Side-chain changes in a minibinder designed against RsfS

The target was the ribosomal silencing factor RsfS from Alphaproteobacteria. The site comprised strands bearing both acidic and hydrophobic side chains, together with neighboring loops and a helical region rich in aromatic residues.

Target sequence: MGKKIISNQALLEKKMKMKTKKRVEKKYDLKILKSVKESLINDKAINLKIIDIRKKSAFADFIIISTGTSNRHIVTMAKNLKEKIKKDFDFISSIEGEDNSGWILIDASSIVINIFKAETREFYNLEKIWDN

Starting 92-residue minibinder: MSEELKKLKKELKDLILEENADYIDEPYAEIVIKQAVARAKRNPKRAAQFYIPTRKKGEKPKEPKEAKAVKPSKPIRDLILKIAKKKKEEEQ

All structures and binding effects described here were computed predictions, not experimental findings. The starting binder met the target mainly through its second helix, and each step was made from, and compared with, the best design so far.

In step 1, Ala38Phe made the predicted grip on the target far looser. Binder Ala38, in the second helix, had rested against target Glu96 and formed a backbone hydrogen bond to Ser94. The phenyl ring also reached target Leu105, Ile106 and Asp107, but the binder shifted, and its Lys34 and Val37 lost their packing against Glu96. The site probably lacked room for the ring.

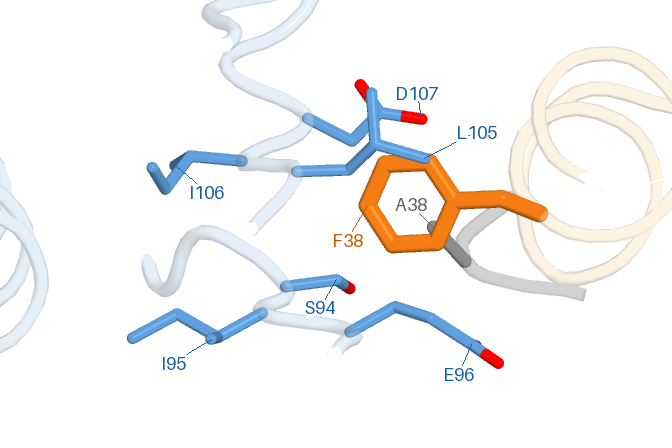
Ala38Phe near target Ser94, Glu96, Leu105 and Asp107, with the old side chain gray, the new one orange and target residues blue. The close-ups each come from a single predicted structure, whose polar contacts are dashed; the text goes by what most predictions agree on, which may be fewer bonds.

In step 2, Lys34Tyr+Gln35Arg+Tyr51Arg greatly weakened the predicted interaction. Binder Lys34 had lain against target Glu96, Trp103 and Leu105 and hydrogen-bonded to the Trp103 backbone, while binder Gln35 and Tyr51 both touched target Phe59. The variant could not be placed reliably, and no single change could be blamed.

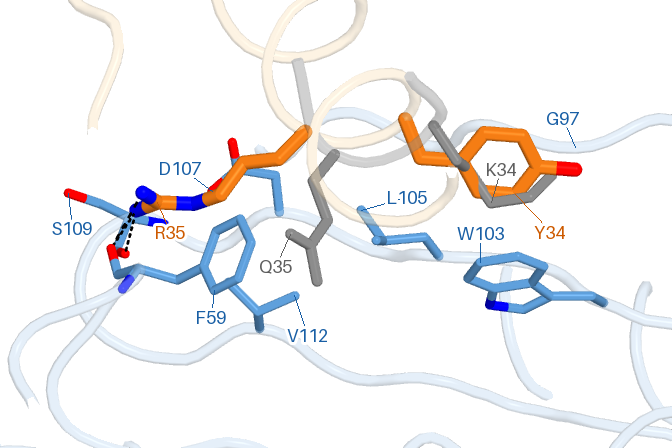
Lys34Tyr and Gln35Arg with target Phe59, Trp103 and Leu105.

When Glu30Gln+Arg39Asn+Ala67Gly was modeled in step 3, the complex was strongly destabilized, leaving no dependable structure. Binder Glu30 had hydrogen-bonded to target Tyr124, and binder Ala67 had only grazed Lys56. Binder Arg39 had formed a salt bridge with target Asp107 and hydrogen bonds to the Phe59 and Ser109 backbones, a network that a short, neutral asparagine would be unlikely to sustain.

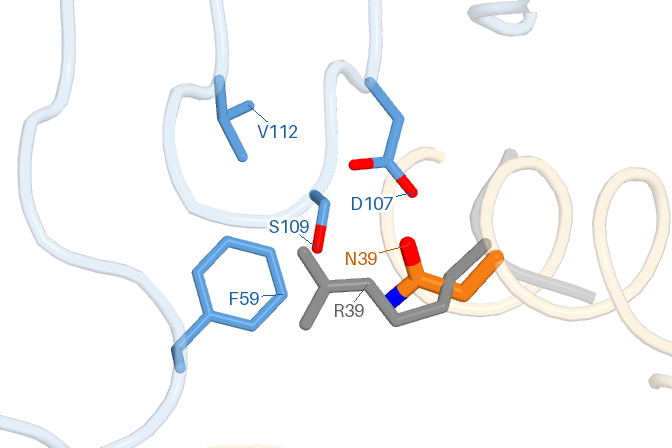
Arg39Asn, overlaid on the earlier pose, with target Phe59, Asp107 and Ser109.

After Tyr28Trp+Ile31Phe+Arg39Phe in step 4, predicted binding deteriorated. The new rings at binder positions 28 and 31 both reached target Trp130, but Phe39 only brushed target Asp107, and the hydrogen bonds from binder Glu30 and Lys34 disappeared. Added hydrophobic contact apparently did not make up for the lost polar bonds.

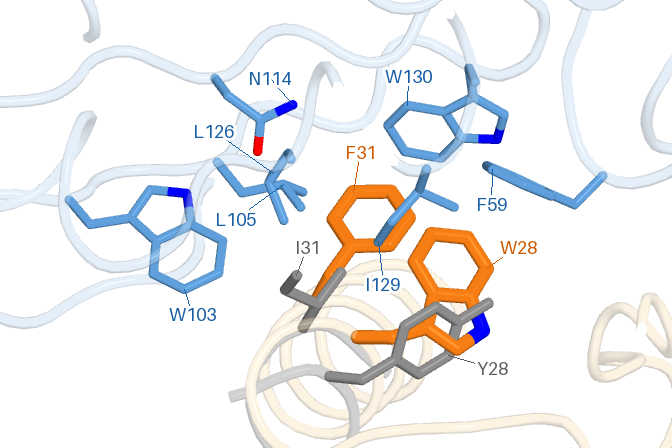
Ile31Phe and Tyr28Trp with target Trp103, Leu126, Ile129 and Trp130.

Ala38Arg, in step 5, was a large predicted loss for binding and gave no reliable bound arrangement. Although arginine might have paired with target Glu96 or Asp107, its bulk, like that of phenylalanine, probably did not fit where alanine had sat.

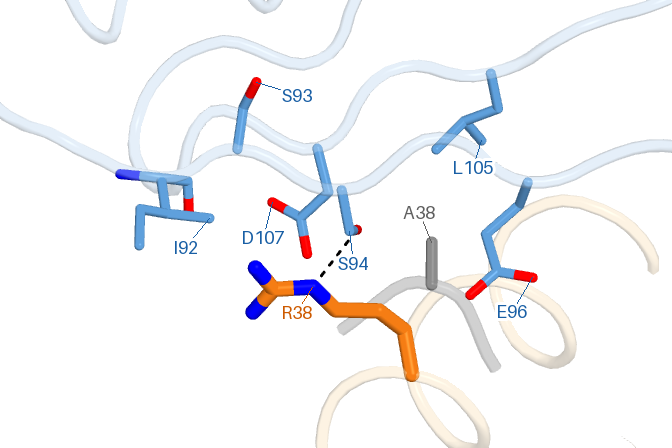
Ala38Arg with target Ser94, Glu96 and Asp107.

In step 6, the Lys34Glu variant's computed grip was far looser, and its position on the target was uncertain. Putting a negative charge beside target Glu96 plausibly caused repulsion, and glutamate could not replace lysine's side chain as a hydrogen-bond donor.

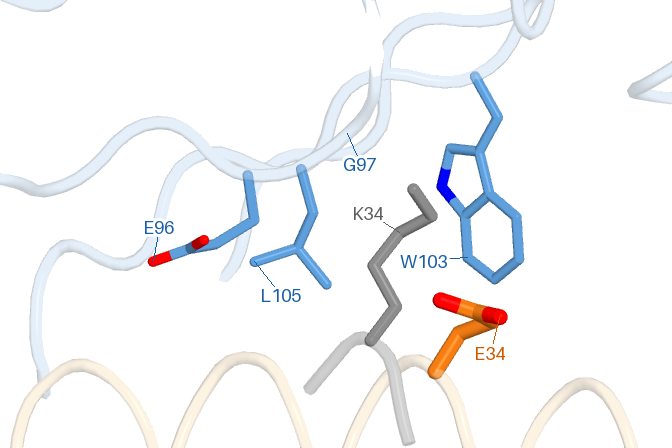
Lys34Glu with target Glu96, Trp103 and Leu105.

In step 7, Lys34Trp greatly weakened the modeled interaction, again leaving no trustworthy structure. Because tryptophan is neutral, repulsion alone could not explain the sensitivity of this position. Lysine's flexible chain and positive tip seemed particularly suited to target Glu96 and the Trp103 backbone.

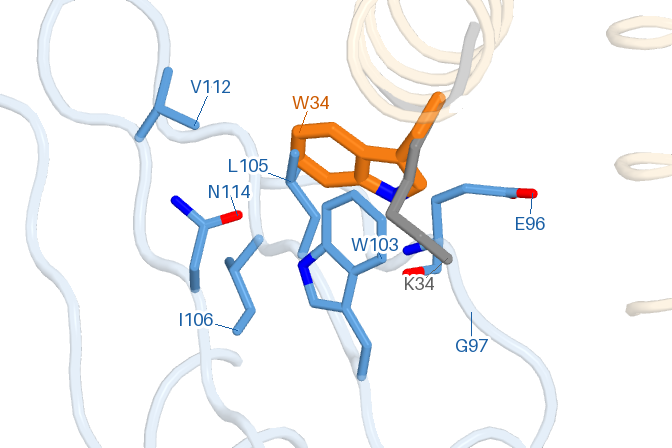
Lys34Trp, overlaid on the earlier pose, with target Glu96, Trp103 and Leu105.

When Ile52Ala was modeled in step 8, the complex was stabilized, and the change was carried forward. Neither side chain at this binder loop position touched the target consistently. Binder Lys41 gained packing against target Ser94, but the contacts offered no clear explanation for the improvement.

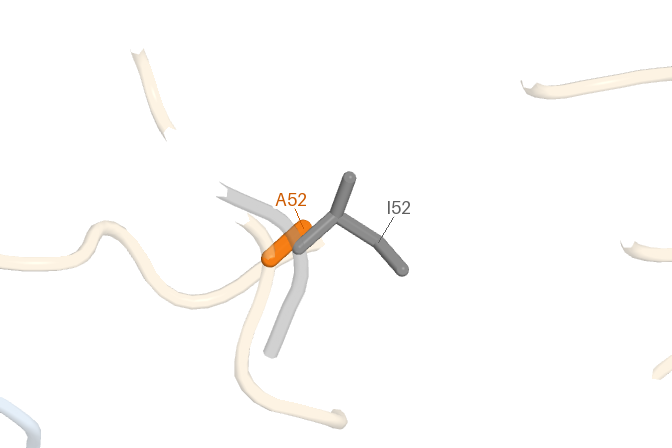
Ile52Ala, with no target residue near enough to be drawn.

After Gln49Ile+Tyr51Phe+Lys68Arg in step 9, predicted binding improved, and all three loop changes were kept. Binder Tyr51 had by then lain against target Ser57 and Trp130, which Phe51 only skimmed. Binder Arg68 newly brushed target Ala58, and position 49 still made no lasting contact. Meanwhile, binder Phe50 settled against target Ala58 and Phe59, and binder Ala52 against Trp130. The gain may therefore have come from better hydrophobic packing by neighboring residues, although it could not be assigned to one change.

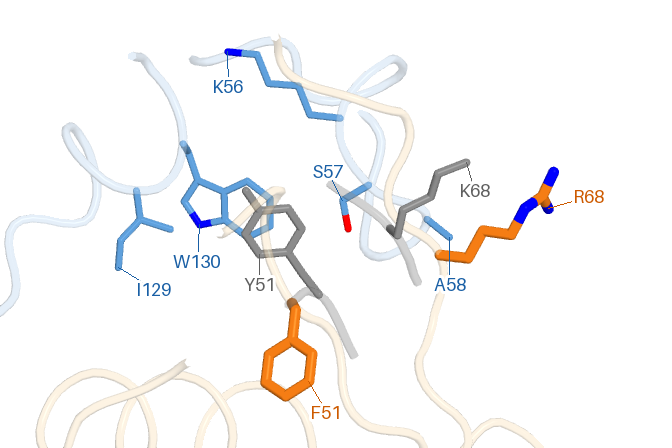
Tyr51Phe and Lys68Arg with target Ser57, Ala58 and Trp130.

Arg39Asn+Ala52Leu+Ala67Leu, in step 10, was a large computed loss for binding. Binder Asn39 replaced the arginine network with just a backbone hydrogen bond to target Asp107. Leu52 lost alanine's contact with target Ile129 and Trp130, while Leu67 left target Lys56 and Ala58 for Trp130. The binder shifted and its Phe50 disengaged, suggesting that both the helix and the loop had been unsettled.

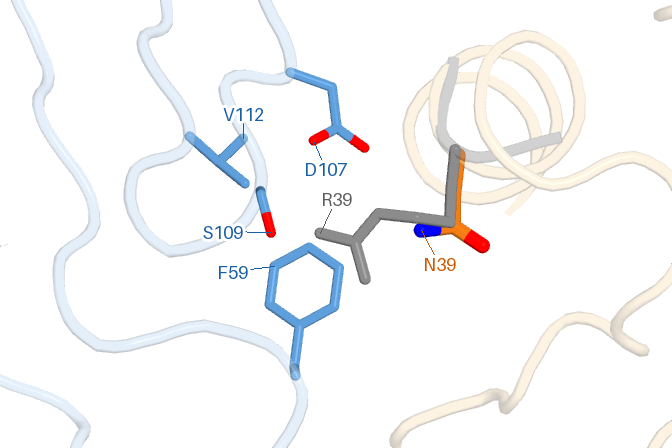
Arg39Asn with target Phe59, Asp107, Ser109 and Val112.

In step 11, Ile24Lys loosened the predicted grip. This binder loop position had no persistent contact with the target before or after, so the contacts left the result unexplained.

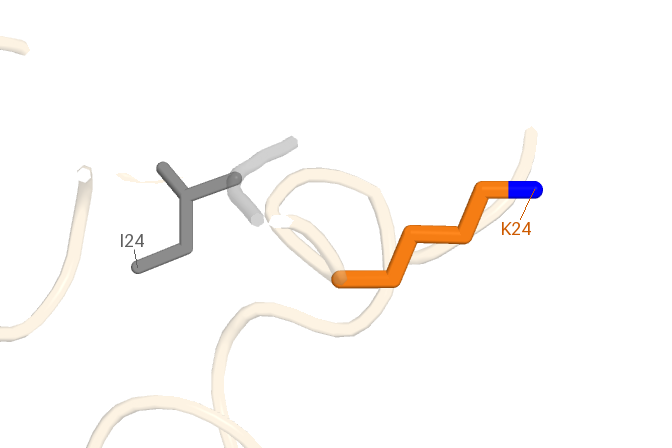
Ile24Lys, with the earlier binder overlaid on the new pose and no target residue near enough to be drawn.

In step 12, Pro27Lys+Thr54Leu+Arg55Pro left the predicted interaction about the same and was not kept. In the second helix, Lys27 preserved proline's packing against target Phe123 and Tyr124 and added a hydrogen bond to the Phe123 backbone. Binder Glu30 lost its packing against Tyr124, perhaps offsetting that bond. Neither loop position engaged the target steadily.

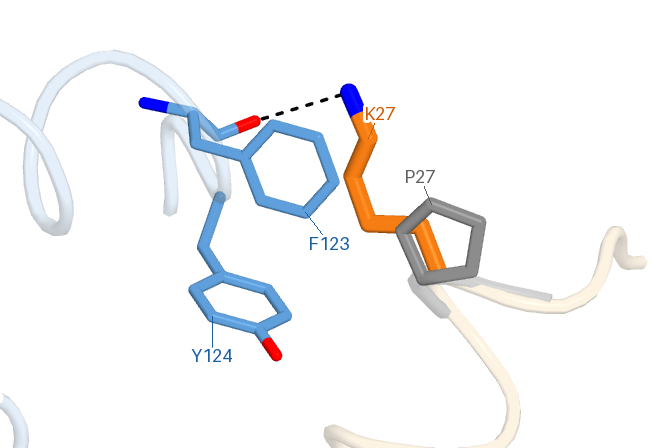
Pro27Lys with target Phe123 and Tyr124.

When Lys34Asn+Ala67Val+Glu91Gln was modeled in step 13, the complex was strongly destabilized and its geometry became uncertain. Binder Ala67 had touched target Lys56 and shared a backbone hydrogen bond with Ala58, whereas Glu91, in the third helix, had scarcely reached target Ile95. The result matched the other replacements of Lys34, although the accompanying changes may have contributed.

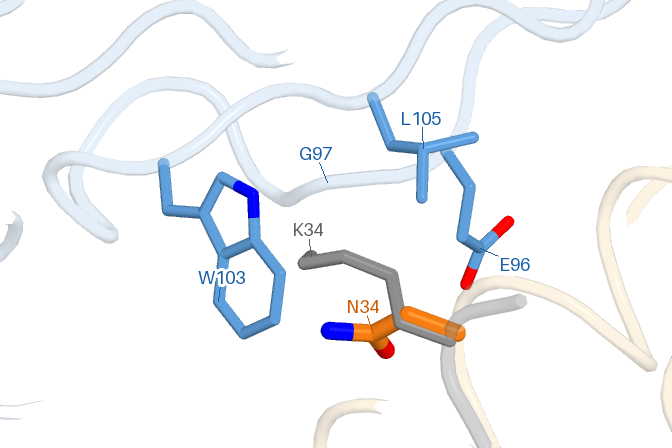
Lys34Asn, overlaid on the earlier pose, with target Glu96, Trp103 and Leu105.

After Arg42Glu+Ala52Asn+Glu66Gly in step 14, predicted binding deteriorated sharply, and the binder could not be positioned reliably. Glutamate replaced an arginine that had formed a salt bridge with target Asp107, probably turning attraction into repulsion. Polar asparagine may also have suited target Ile129 and Trp130 less well than alanine. Binder Glu66 had made no regular contact.

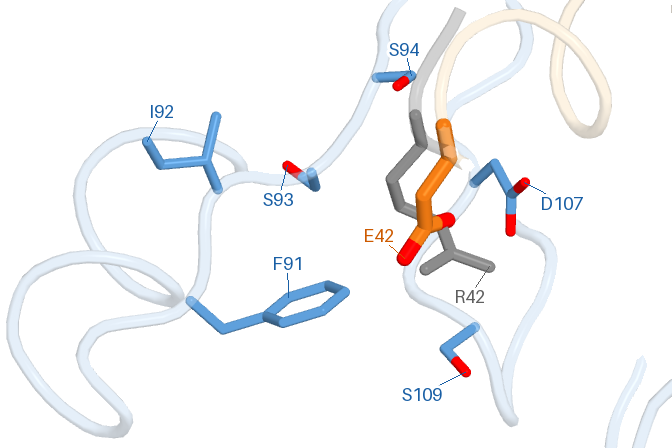
Arg42Glu with target Phe91, Asp107 and Ser109.

Pro27Lys alone, in step 15, made little difference to predicted binding and was not retained. It reproduced the exchange seen in step 12, gaining the hydrogen bond to target Phe123 while binder Glu30 lost packing against Tyr124. The two loop changes in that step therefore appeared to have had little net effect.

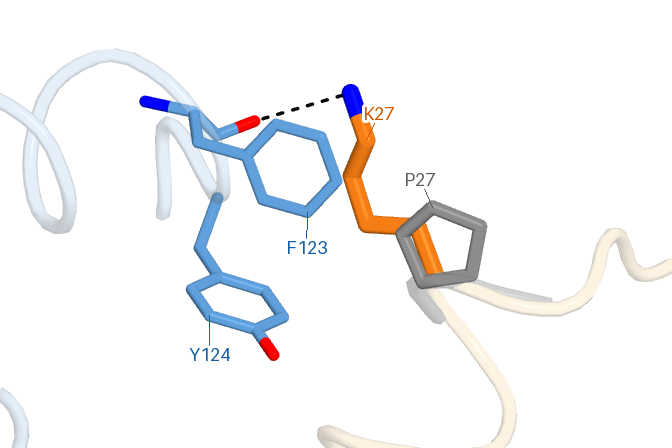
Pro27Lys beside target Phe123 and Tyr124.

In step 16, the Gln35Arg+Val37Phe+Ala38Tyr variant's modeled grip was far looser, and it sat differently on the target. Binder residue 35 moved from target Phe59 to Glu96 and Trp103, residue 37 lost Glu96, and residue 38 moved from Ser94 to Ser101, Trp103 and Tyr124. New bonds, including a salt bridge from Arg35 to Glu96, did not compensate. Crowding at position 38 was again a plausible contributor.

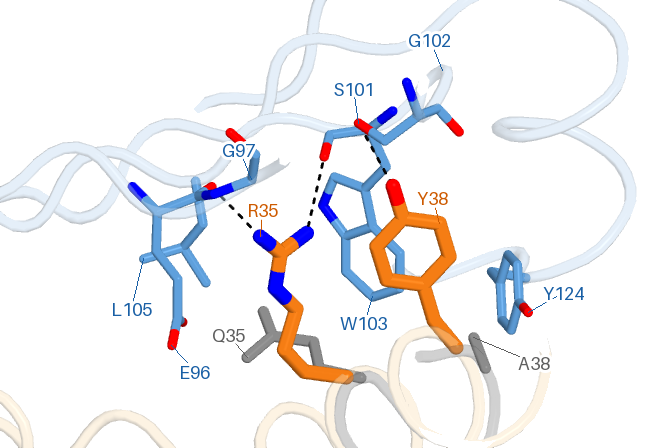
Ala38Tyr and Gln35Arg with target Glu96, Ser101, Trp103 and Tyr124, the earlier binder overlaid on the new pose.

In step 17, Tyr28Asn+Arg42Thr+Ile49Pro left the computed interaction roughly unchanged and was not adopted. Binder Asn28 kept only a faint contact with target Ile129, position 49 remained disengaged, and binder Lys34, Phe50 and Ala52 each lost some packing. Thr42 gave up the salt bridge but still touched target Phe91 and hydrogen-bonded to Ser94 and Asp107. These bonds, with new packing by binder Ala38 and Lys41, may have balanced the losses.

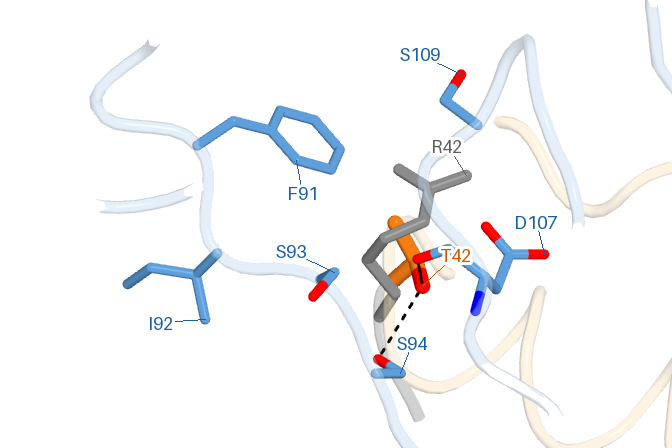
Arg42Thr with target Phe91, Ser94 and Asp107.

The best design overall came from step 9 and carried Gln49Ile+Tyr51Phe+Ile52Ala+Lys68Arg. It was predicted to bind far better than the starting design, and its interface was modeled with confidence.

Final sequence: MSEELKKLKKELKDLILEENADYIDEPYAEIVIKQAVARAKRNPKRAAIFFAPTRKKGEKPKEPKEARAVKPSKPIRDLILKIAKKKKEEEQ

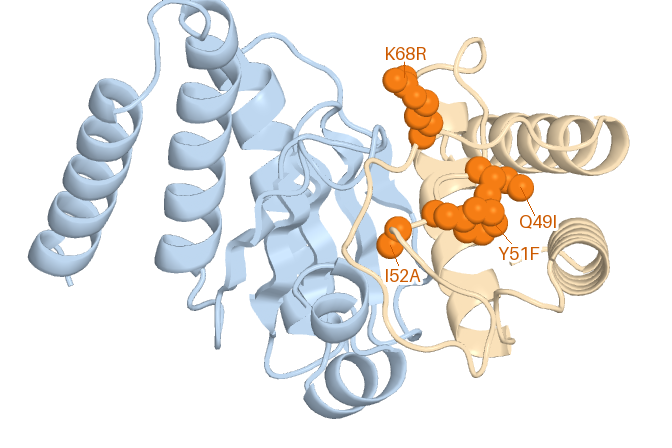
The final complex, with the target pale blue, the binder pale orange and side chains that differ from the start as orange spheres.

Overall, the predictions favored a binder helix that presented positive side chains to the target's acidic strands: Lys34 beside target Glu96 and Trp103, Lys41 at Glu96, and Arg39 and Arg42 at Asp107. Binder Lys9 and Lys87 added salt bridges to Glu96 from the other helices, and Ile31 supplied hydrophobic contact with target Trp103, Tyr124 and Leu126. Position 27 tolerated proline or lysine, and position 42 accepted a hydrogen-bonding threonine in one combination. The gains came from changes in the binder's loops, where the favored arrangement placed aromatic Phe50 against target Ala58 and Phe59, small Ala52 against Ile129 and Trp130, and Ala67 against Lys56. The predictions argued against replacing Lys34 or putting a bulky residue at position 38 and, from combined changes only, against removing Arg39 or making position 42 acidic.